Nanobody substitutions against an anti-sigma factor antagonist

The target is an anti-sigma factor antagonist from Acidobacteriota: MPPARGADSPFPRGSSISRGSDGAMEISLRQANGVHIVDVRGRLVIGASSDQLHQALTKLAESGARKIVLNLNDVAQIDSSGISAVVRHSISLGREGGVLRLVCGPGRVRDALTVTRLVEAIPTFETEAAALTGLA

The starting binder is a nanobody, numbered sequentially along its chain: QLQLVESGGGLVQPGGSLRLSCEASGFTFEGLPPYWYRQAPGKQRELVAFIVGEGLTNYADSVKGRFTISRDNAKNTVYLQMNSLRPEDTAIYYCVTGDIRNERVEFYWGKGTPVTVSS

This is the structural model for those sequences.
């Protein structure tokens, strides 16, 4: 039973949920107070999932989104291609005056971001609430 | 065959400049940052700088304002411009990169290029 919500629910009815061509990853799009929230679930690795994340973030930026929170809490696996998609869009948003923030709590993905020192370069938070602070 | 080859080290007087290069072969720099580390005699290795993508840079406090990291993706090369060199910068400088596969982060190190700053 997914929990669900209210008028400002992080998971509005009819929100875009897309699944990669192999069914390994899901992306859900939400919006709160001018901030776009991208929830990623599953495996974010070379191939369809990295391409799908790239396309989703590109479309958001093209639609004018400049404040994006990328939620990786439900990502079970990430590789260098998945990280490349995140890095590319962090840089692209920064050049346009925007920002990409990550939500990534303790776990294997957070460990990878830590040992590679990416948490020192891309703003990374353990919770969505922390990531939204100061953006609205 | 992943390989990192550093060059550009040497002997320089205090206040001088050197430009280090690191050319990668057998892979391309992708999403993970290339890093410069150094190790002075009798000391542990320390991070000097890294660059994420083409514009997000990070520097150790001891080199900030004097060193600049950059990259040229067409040449698959990372650079470290070192200005206002001090004797304390004497070390072997290493180019480092990482990869994430099968839930593991692995780091690959070059052989190093020695830099000596001395009168």
């Amino acid at each position: 039973m997914p929990p669900a919500r209210g008028a400002d629910s992080p998971f509005p009815r009819g929100s875009s949920i897309s699944r990669g061509s192999d069914g390994a990853m899901e992306i859900s799009l939400r919006q709160a107070n001018g901030v776009h929230i991208v929830d990623v679930r599953g495996r974010l690795v070379i191939g369809a999932s990295s391409d799908q994340l790239h396309q989703a973030l590109t479309k958001l930026a093209e639609s004018g989104a400049r404040k994006i929170v990328l939620n990786l809490n439900d990502v079970a696996q990430i590789d260098s291609s998945g990280i490349s998609a995140v890095v590319r869009h962090s840089i692209s948003l920064g050049r346009e005056g925007g920002v990409l923030r990550l939500v990534c709590g303790p776990g294997r993905v957070r460990d990878a971001l830590t040992v590679t020192r990416l948490v020192e370069a891309i703003p990374t938070f353990e919770t969505e609430a922390a990531a939204l602070t100061g953006l609205a | 065959q992943l390989q990192l080859v550093e060059s550009g080290g040497g002997l320089v007087q205090p206040g001088g400049s050197l430009r280090l290069s690191c050319e990668a072969s057998g892979f391309t720099f992708e999403g993970l940052p290339p890093y410069w580390y150094r190790q002075a005699p009798g000391k542990q290795r320390e991070l000097v700088a890294f660059i994420v993508g083409e514009g997000l840079t990070n520097y150790a406090d001891s080199v900030k304002g004097r060193f600049t990291i950059s990259r040229d993706n067409a040449k698959n090369t990372v650079y470290l411009q070192m200005n206002s060199l001090r004797p304390e910068d004497t070390a072997i400088y290493y180019c480092v990169t990482g990869d994430i596969r099968n839930e593991r982060v692995e780091f690959y190190w070059g052989k190093g290029t020695p830099v000596t700053v001395s009168s």

Every structure and binding effect described here is computed rather than measured.

Q: What happens when the binder's CDR1 loop receives E30Y and L32Y?

A: The predicted effect is strongly negative. In the parent sequence, meaning the best design so far, Leu32 rests against target Ile83 and Thr116, while Glu30 grazes target Ser84. The variant cannot be placed reliably. The tyrosines may be too bulky, but neither can be blamed individually.

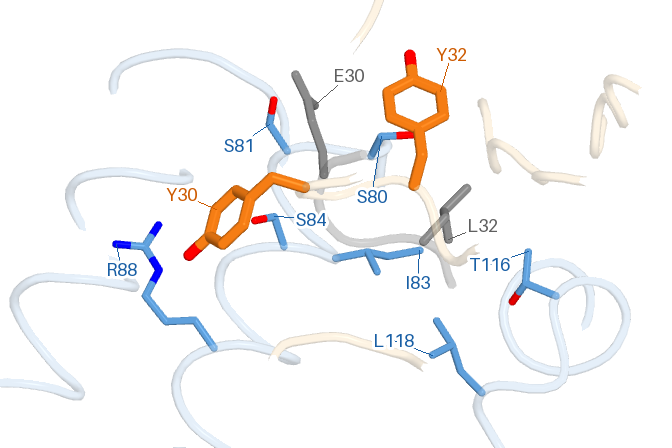
E30Y and L32Y are overlaid on the parent pose near target Ile83, Ser84 and Thr116, with old side chains gray, new ones orange and target residues blue. These views use one predicted model apiece and draw its polar contacts as dashes; the text goes by what most predictions agree on, which may be fewer bonds.

Q: How does E103S in CDR3 fare?

A: It is predicted to be advantageous and enters the parent sequence. Glu103 forms a salt bridge with target Arg108. Serine gives that up but still leans on the arginine, and it hydrogen-bonds to the backbone of target Ile78 through both its hydroxyl and its own backbone. A short polar side chain probably lets CDR3 settle closer to this target loop.

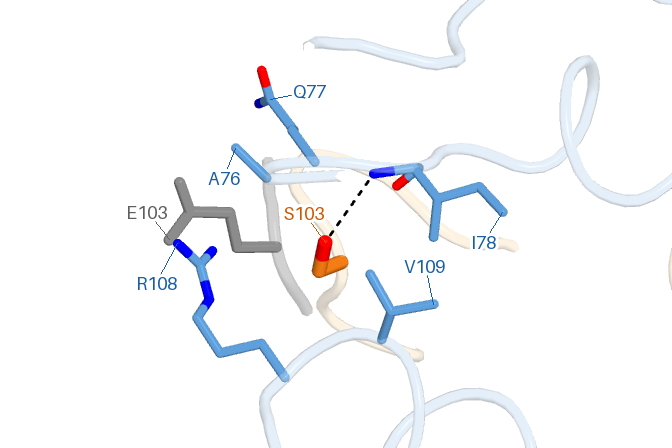
E103S is shown beside target Ile78 and Arg108.

Q: What follows from P34N in CDR1 together with G55D in CDR2?

A: The predicted effect is positive, and both substitutions are carried forward. Binder position 34 has no lasting target contact before or after. Asp55 makes a salt bridge, unavailable to glycine, with target Arg95, which also pairs with binder Glu54. That attraction is a plausible cause, although removing the proline could also matter.

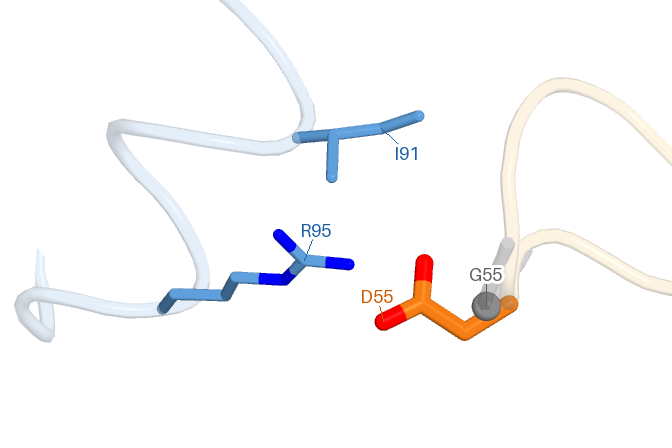
G55D is shown near target Ile91 and Arg95.

Q: What does F29I do in CDR1?

A: It is predicted to be tolerated, with about the same result, and the parent sequence stays. Neither side chain steadily touches the target. A few contacts appear elsewhere without evident benefit.

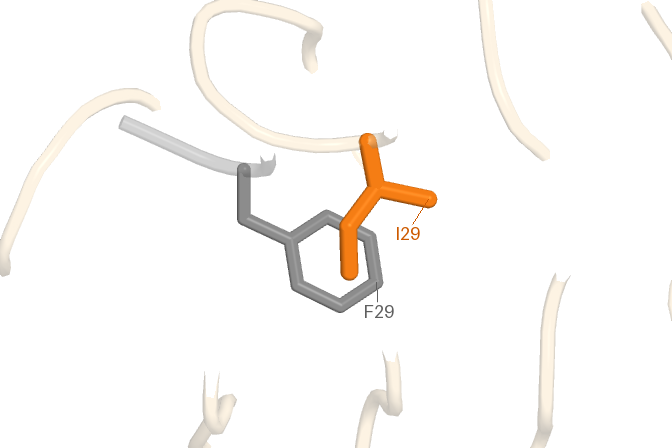
F29I is shown with no target residue close enough to draw.

Q: How does CDR2 respond to G53I?

A: This substitution is predicted to be very damaging. Gly53 only brushes target Val87 and Ile91. Isoleucine presses against Ile91, but binder Val52 loses its contact with target Val87, Leu56 loses target Ile91, and Asp55 loses its salt bridge. The added bulk seems to push its neighbours off the target helix.

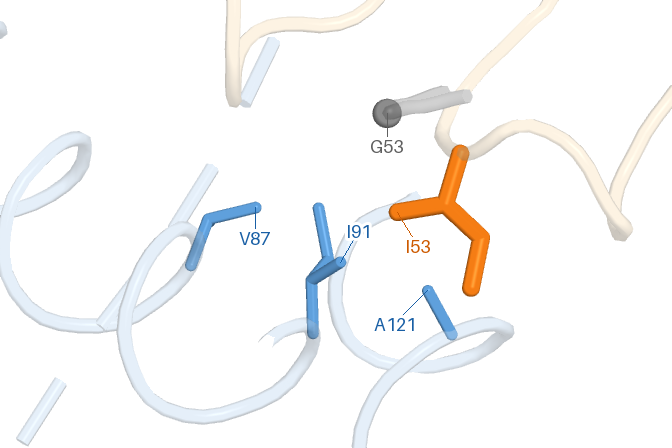
G53I is shown in the variant's pose with target Val87, Ile91 and Ala121.

Q: What if F29I is combined with P33I, also in CDR1?

A: The pair is predicted to be advantageous, and both join the parent sequence. Pro33 has no steady contact at this stage, whereas Ile33 lies against target Thr116 and Leu118. Binder Asn58 also gains a hydrogen bond to target Glu120. Since F29I alone is neutral and still makes no steady contact, the gain probably comes from Ile33 covering this largely nonpolar patch.

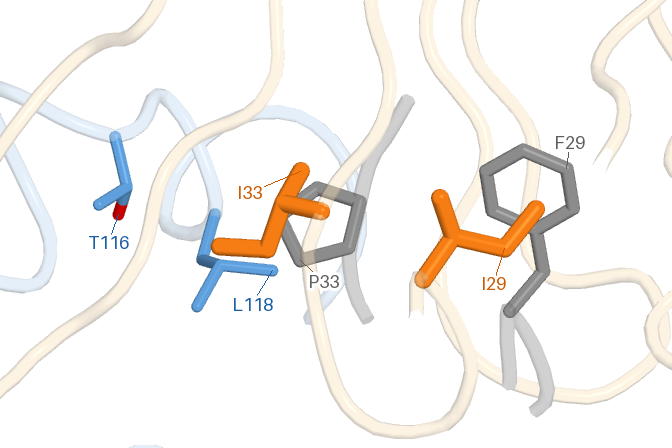
P33I and F29I are shown with target Thr116 and Leu118.

Q: What is the effect of L56D in CDR2?

A: The predicted effect is strongly negative. Leu56 sits among target Val87, Ile91, Ala121 and Ile122, while aspartate touches target Arg88 instead. A short, charged side chain likely makes a poor partner for that hydrophobic cluster. Binder Ile33 also loses its contact with target Leu118.

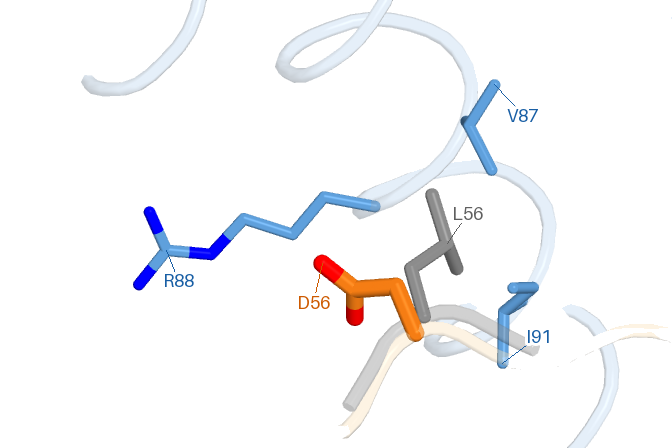
L56D is shown in the variant's pose with target Val87, Arg88 and Ile91.

Q: How do Y35S in CDR1 and S103N in CDR3 fare together?

A: They are predicted to be severely damaging. In the parent sequence, Tyr35 lies on target Thr116 and hydrogen-bonds to its backbone, while Ser103 bonds to target Ile78. Serine may be too short for the first role and asparagine too large for the second, but the variant yields no dependable structure to check either idea.

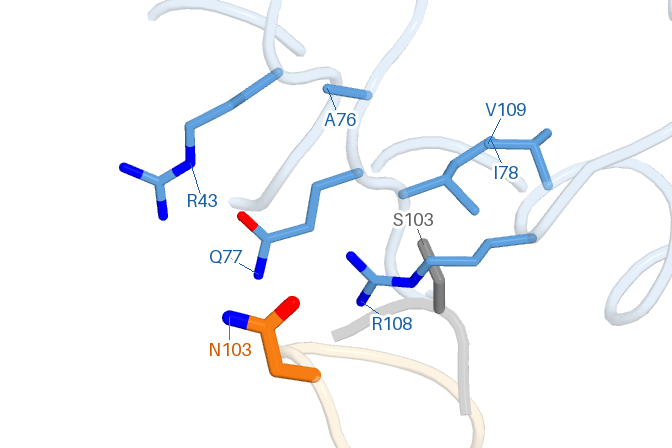
S103N is overlaid on the parent pose near target Ile78 and Arg108.

Q: What comes of G31A in CDR1 with I100F in CDR3?

A: A large negative effect is predicted. The Gly31 backbone bonds to target Ser84. Ile100 nestles among target Ile78, Asp79, Ile83 and Thr116, with its backbone bonded to target Ser80. Either enlargement could spoil a close fit, though the variant's placement is too uncertain to tell.

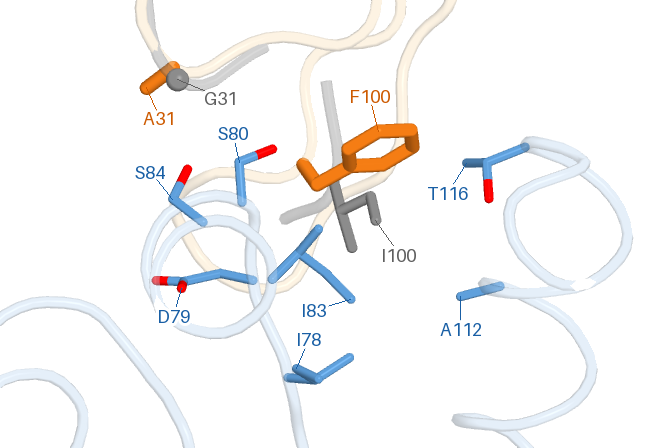
G31A and I100F are overlaid on the parent pose near target Ser80, Ile83 and Ser84.

Q: What does L56R do in CDR2?

A: It is predicted to be highly damaging. Arginine keeps leucine's contacts with target Val87, Ile91 and Ala121 and adds hydrogen bonds to target Ser90 and the Ala121 backbone. However, it misses target Ile122, and binder Asn58 loses its bond to target Glu120. The new bonds apparently cannot repay the cost of putting a charge in a hydrophobic site.

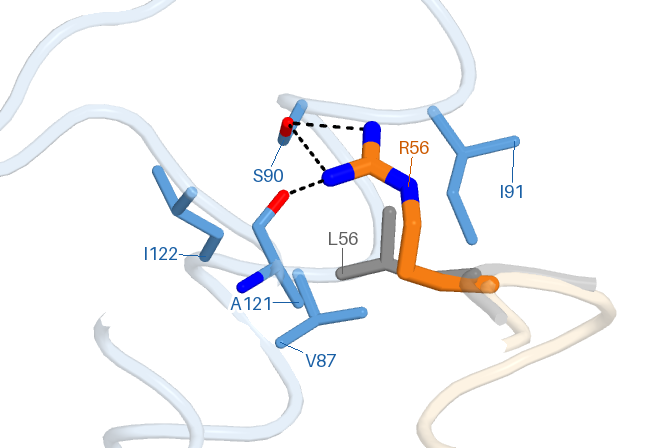
L56R is shown among target Val87, Ser90, Ile91, Ala121 and Ile122.

Q: How does I100P in CDR3 turn out?

A: Its predicted effect is strongly negative, and no trustworthy pose emerges. Proline lacks an amide hydrogen and constrains the backbone, so it may disrupt the bonds to target Ser80 as well as giving up isoleucine's packing.

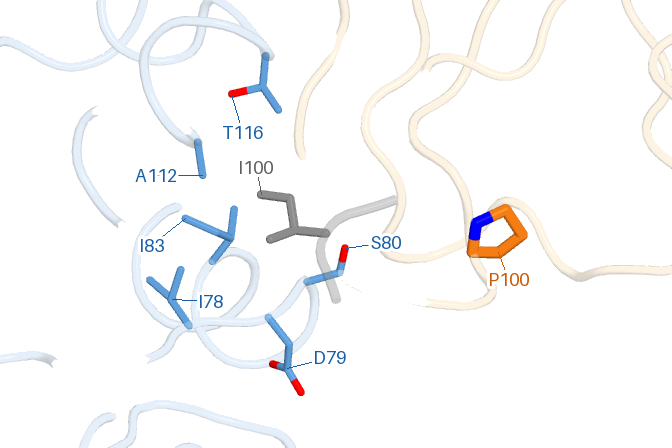
I100P is overlaid on the parent pose near target Ile78, Ser80 and Ile83.

Q: What about L32S in CDR1 with L56V in CDR2?

A: This variant is predicted to be very damaging. Val56 retains target Val87 and Ile91 but no longer reaches Ala121 or Ile122, suggesting that length matters here. Leu32 by now only skims target Ser80, and Ser32 makes no steady contact. Neighbouring Gly31 loses its bond to target Ser84, however, so both substitutions may contribute.

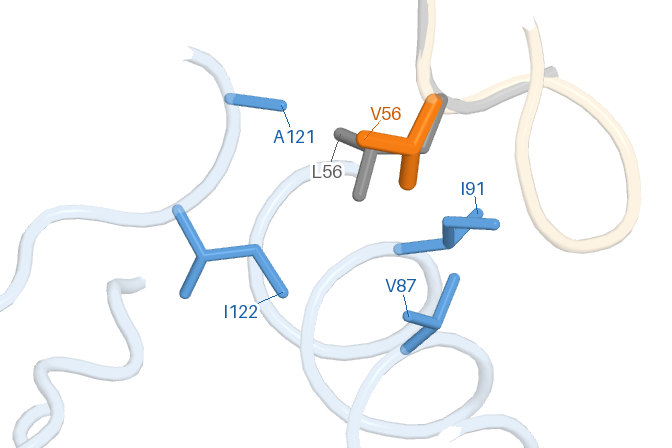
L56V is shown with target Val87, Ile91, Ala121 and Ile122.

Q: What results from D99L in CDR3?

A: The predicted effect is negative. Asp99 hydrogen-bonds to target Ser80, which leucine hardly reaches. Leucine's side chain cannot accept a hydrogen bond, which probably explains the decline.

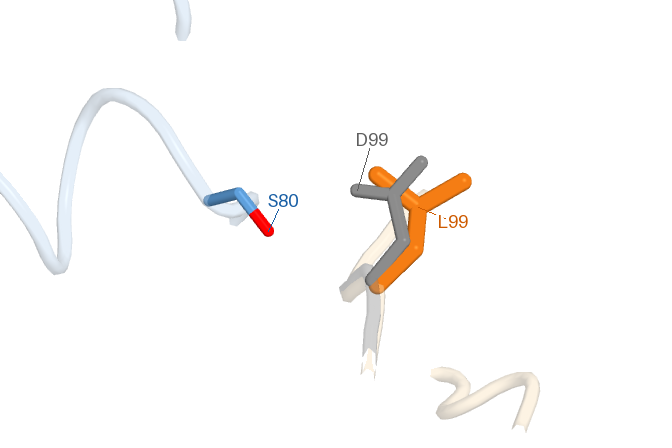
D99L is shown beside target Ser80.

Q: How do E54W in CDR2 and S103W in CDR3 affect the design?

A: Together they are predicted to be severely damaging. Trp54 trades the salt bridge with target Arg95 for contact with target Arg88. Trp103 lies against target Ala76, Gln77 and Arg108 but lacks serine's bonds to target Ile78. Aromatic packing seems a poor replacement for these polar pairings, though each substitution's share is unknown.

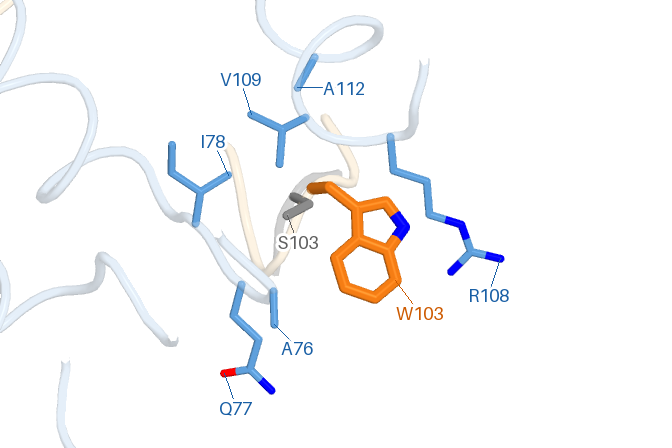
S103W is shown near target Ala76, Gln77, Ile78 and Arg108.

Q: What happens with N102W in CDR3?

A: It is predicted to be damaging. Asn102 touches and hydrogen-bonds to target Gln77, and its backbone bonds to target Arg108. Tryptophan makes only glancing contacts in that region, and the binder shifts position, perhaps to accommodate the ring.

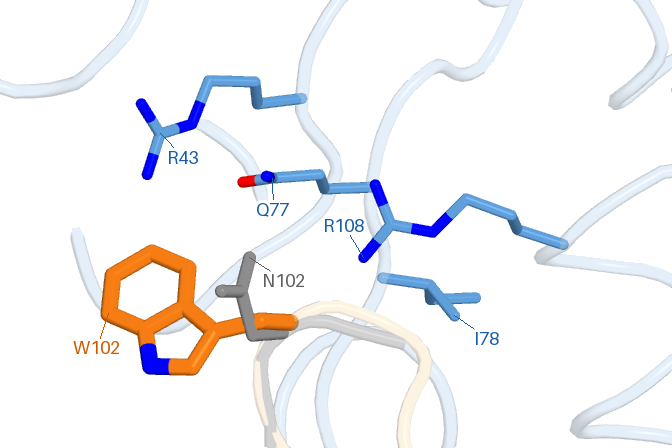
N102W is shown near target Arg43, Gln77, Ile78 and Arg108.

Q: What do D55W and L56M do in CDR2?

A: Their predicted effect is negative. Met56 preserves leucine's target partners. Trp55 spreads over target Ser84, Val87, Arg88 and Ile91 but forfeits the salt bridge with target Arg95, and binder Gly31, Phe50 and Val52 lose contacts too. The tryptophan is the likelier cause, but no variant isolates it.

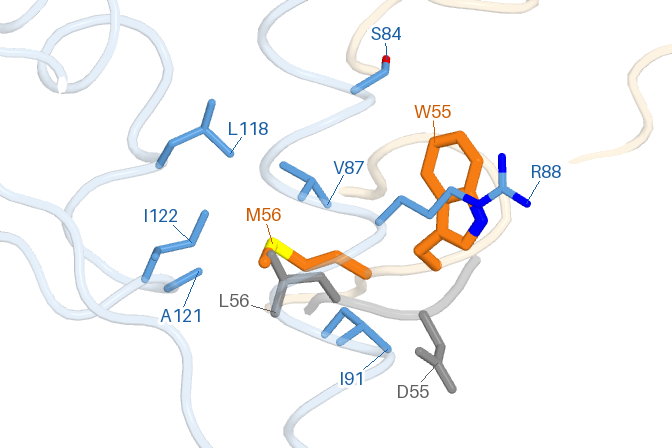
D55W and L56M are shown with target Val87, Arg88, Ile91 and Ile122.

Q: How does E54Y in CDR2 fare alongside I100R in CDR3?

A: The predicted effect is strongly negative, and the model finds no reliable arrangement. Tyrosine removes a charge that pairs with target Arg95, while arginine brings one toward target Ile78 and Ile83. Either mismatch could be responsible.

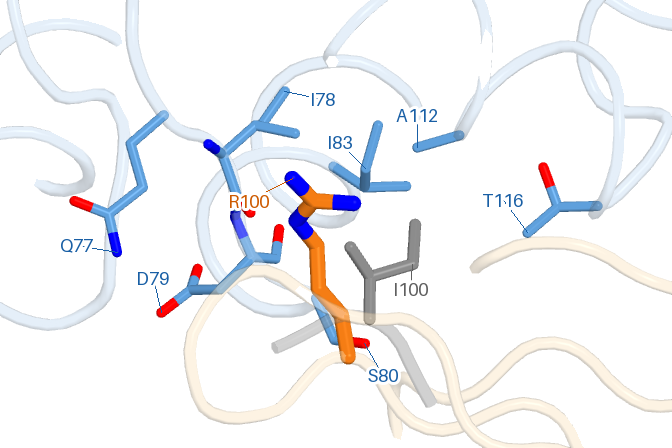
I100R is overlaid on the parent pose near target Ile78, Asp79 and Ile83.

The best design carries F29I, P33I, P34N, G55D and E103S, and their combined predicted effect relative to the start is strongly positive. Its sequence is: QLQLVESGGGLVQPGGSLRLSCEASGFTIEGLINYWYRQAPGKQRELVAFIVGEDLTNYADSVKGRFTISRDNAKNTVYLQMNSLRPEDTAIYYCVTGDIRNSRVEFYWGKGTPVTVSS

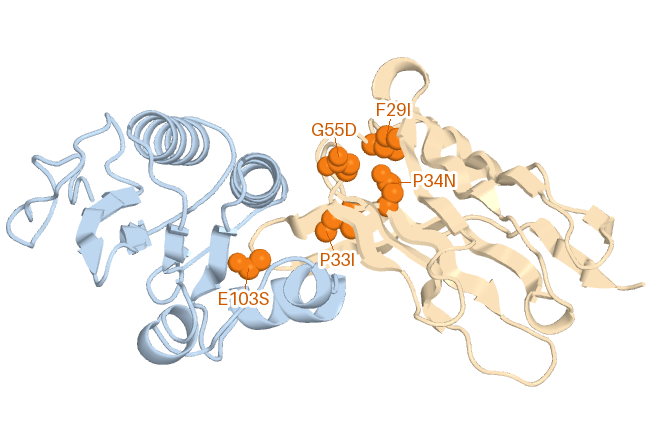
The final complex shows the target in pale blue and the binder in pale orange, with side chains that differ from the start as orange spheres.

The predictions favor aliphatic binder side chains on this target's nonpolar patches: Leu56 against target Val87, Ile91, Ala121 and Ile122, Ile100 against target Ile78 and Ile83, and probably Ile33 against target Thr116 and Leu118. They also favor compact polar residues in CDR3, with Asp99, Asn102 and Ser103 bonding to target Ser80, Gln77 and Ile78, respectively. Acidic residues at binder positions 54 and 55, facing target Arg95, and tyrosine at position 35 appear worth keeping, although that evidence comes from paired substitutions.

In the binder, the predictions disfavor charge at position 56, bulk at Gly53, proline at position 100, and large hydrophobic replacements for residues that make hydrogen bonds or salt bridges.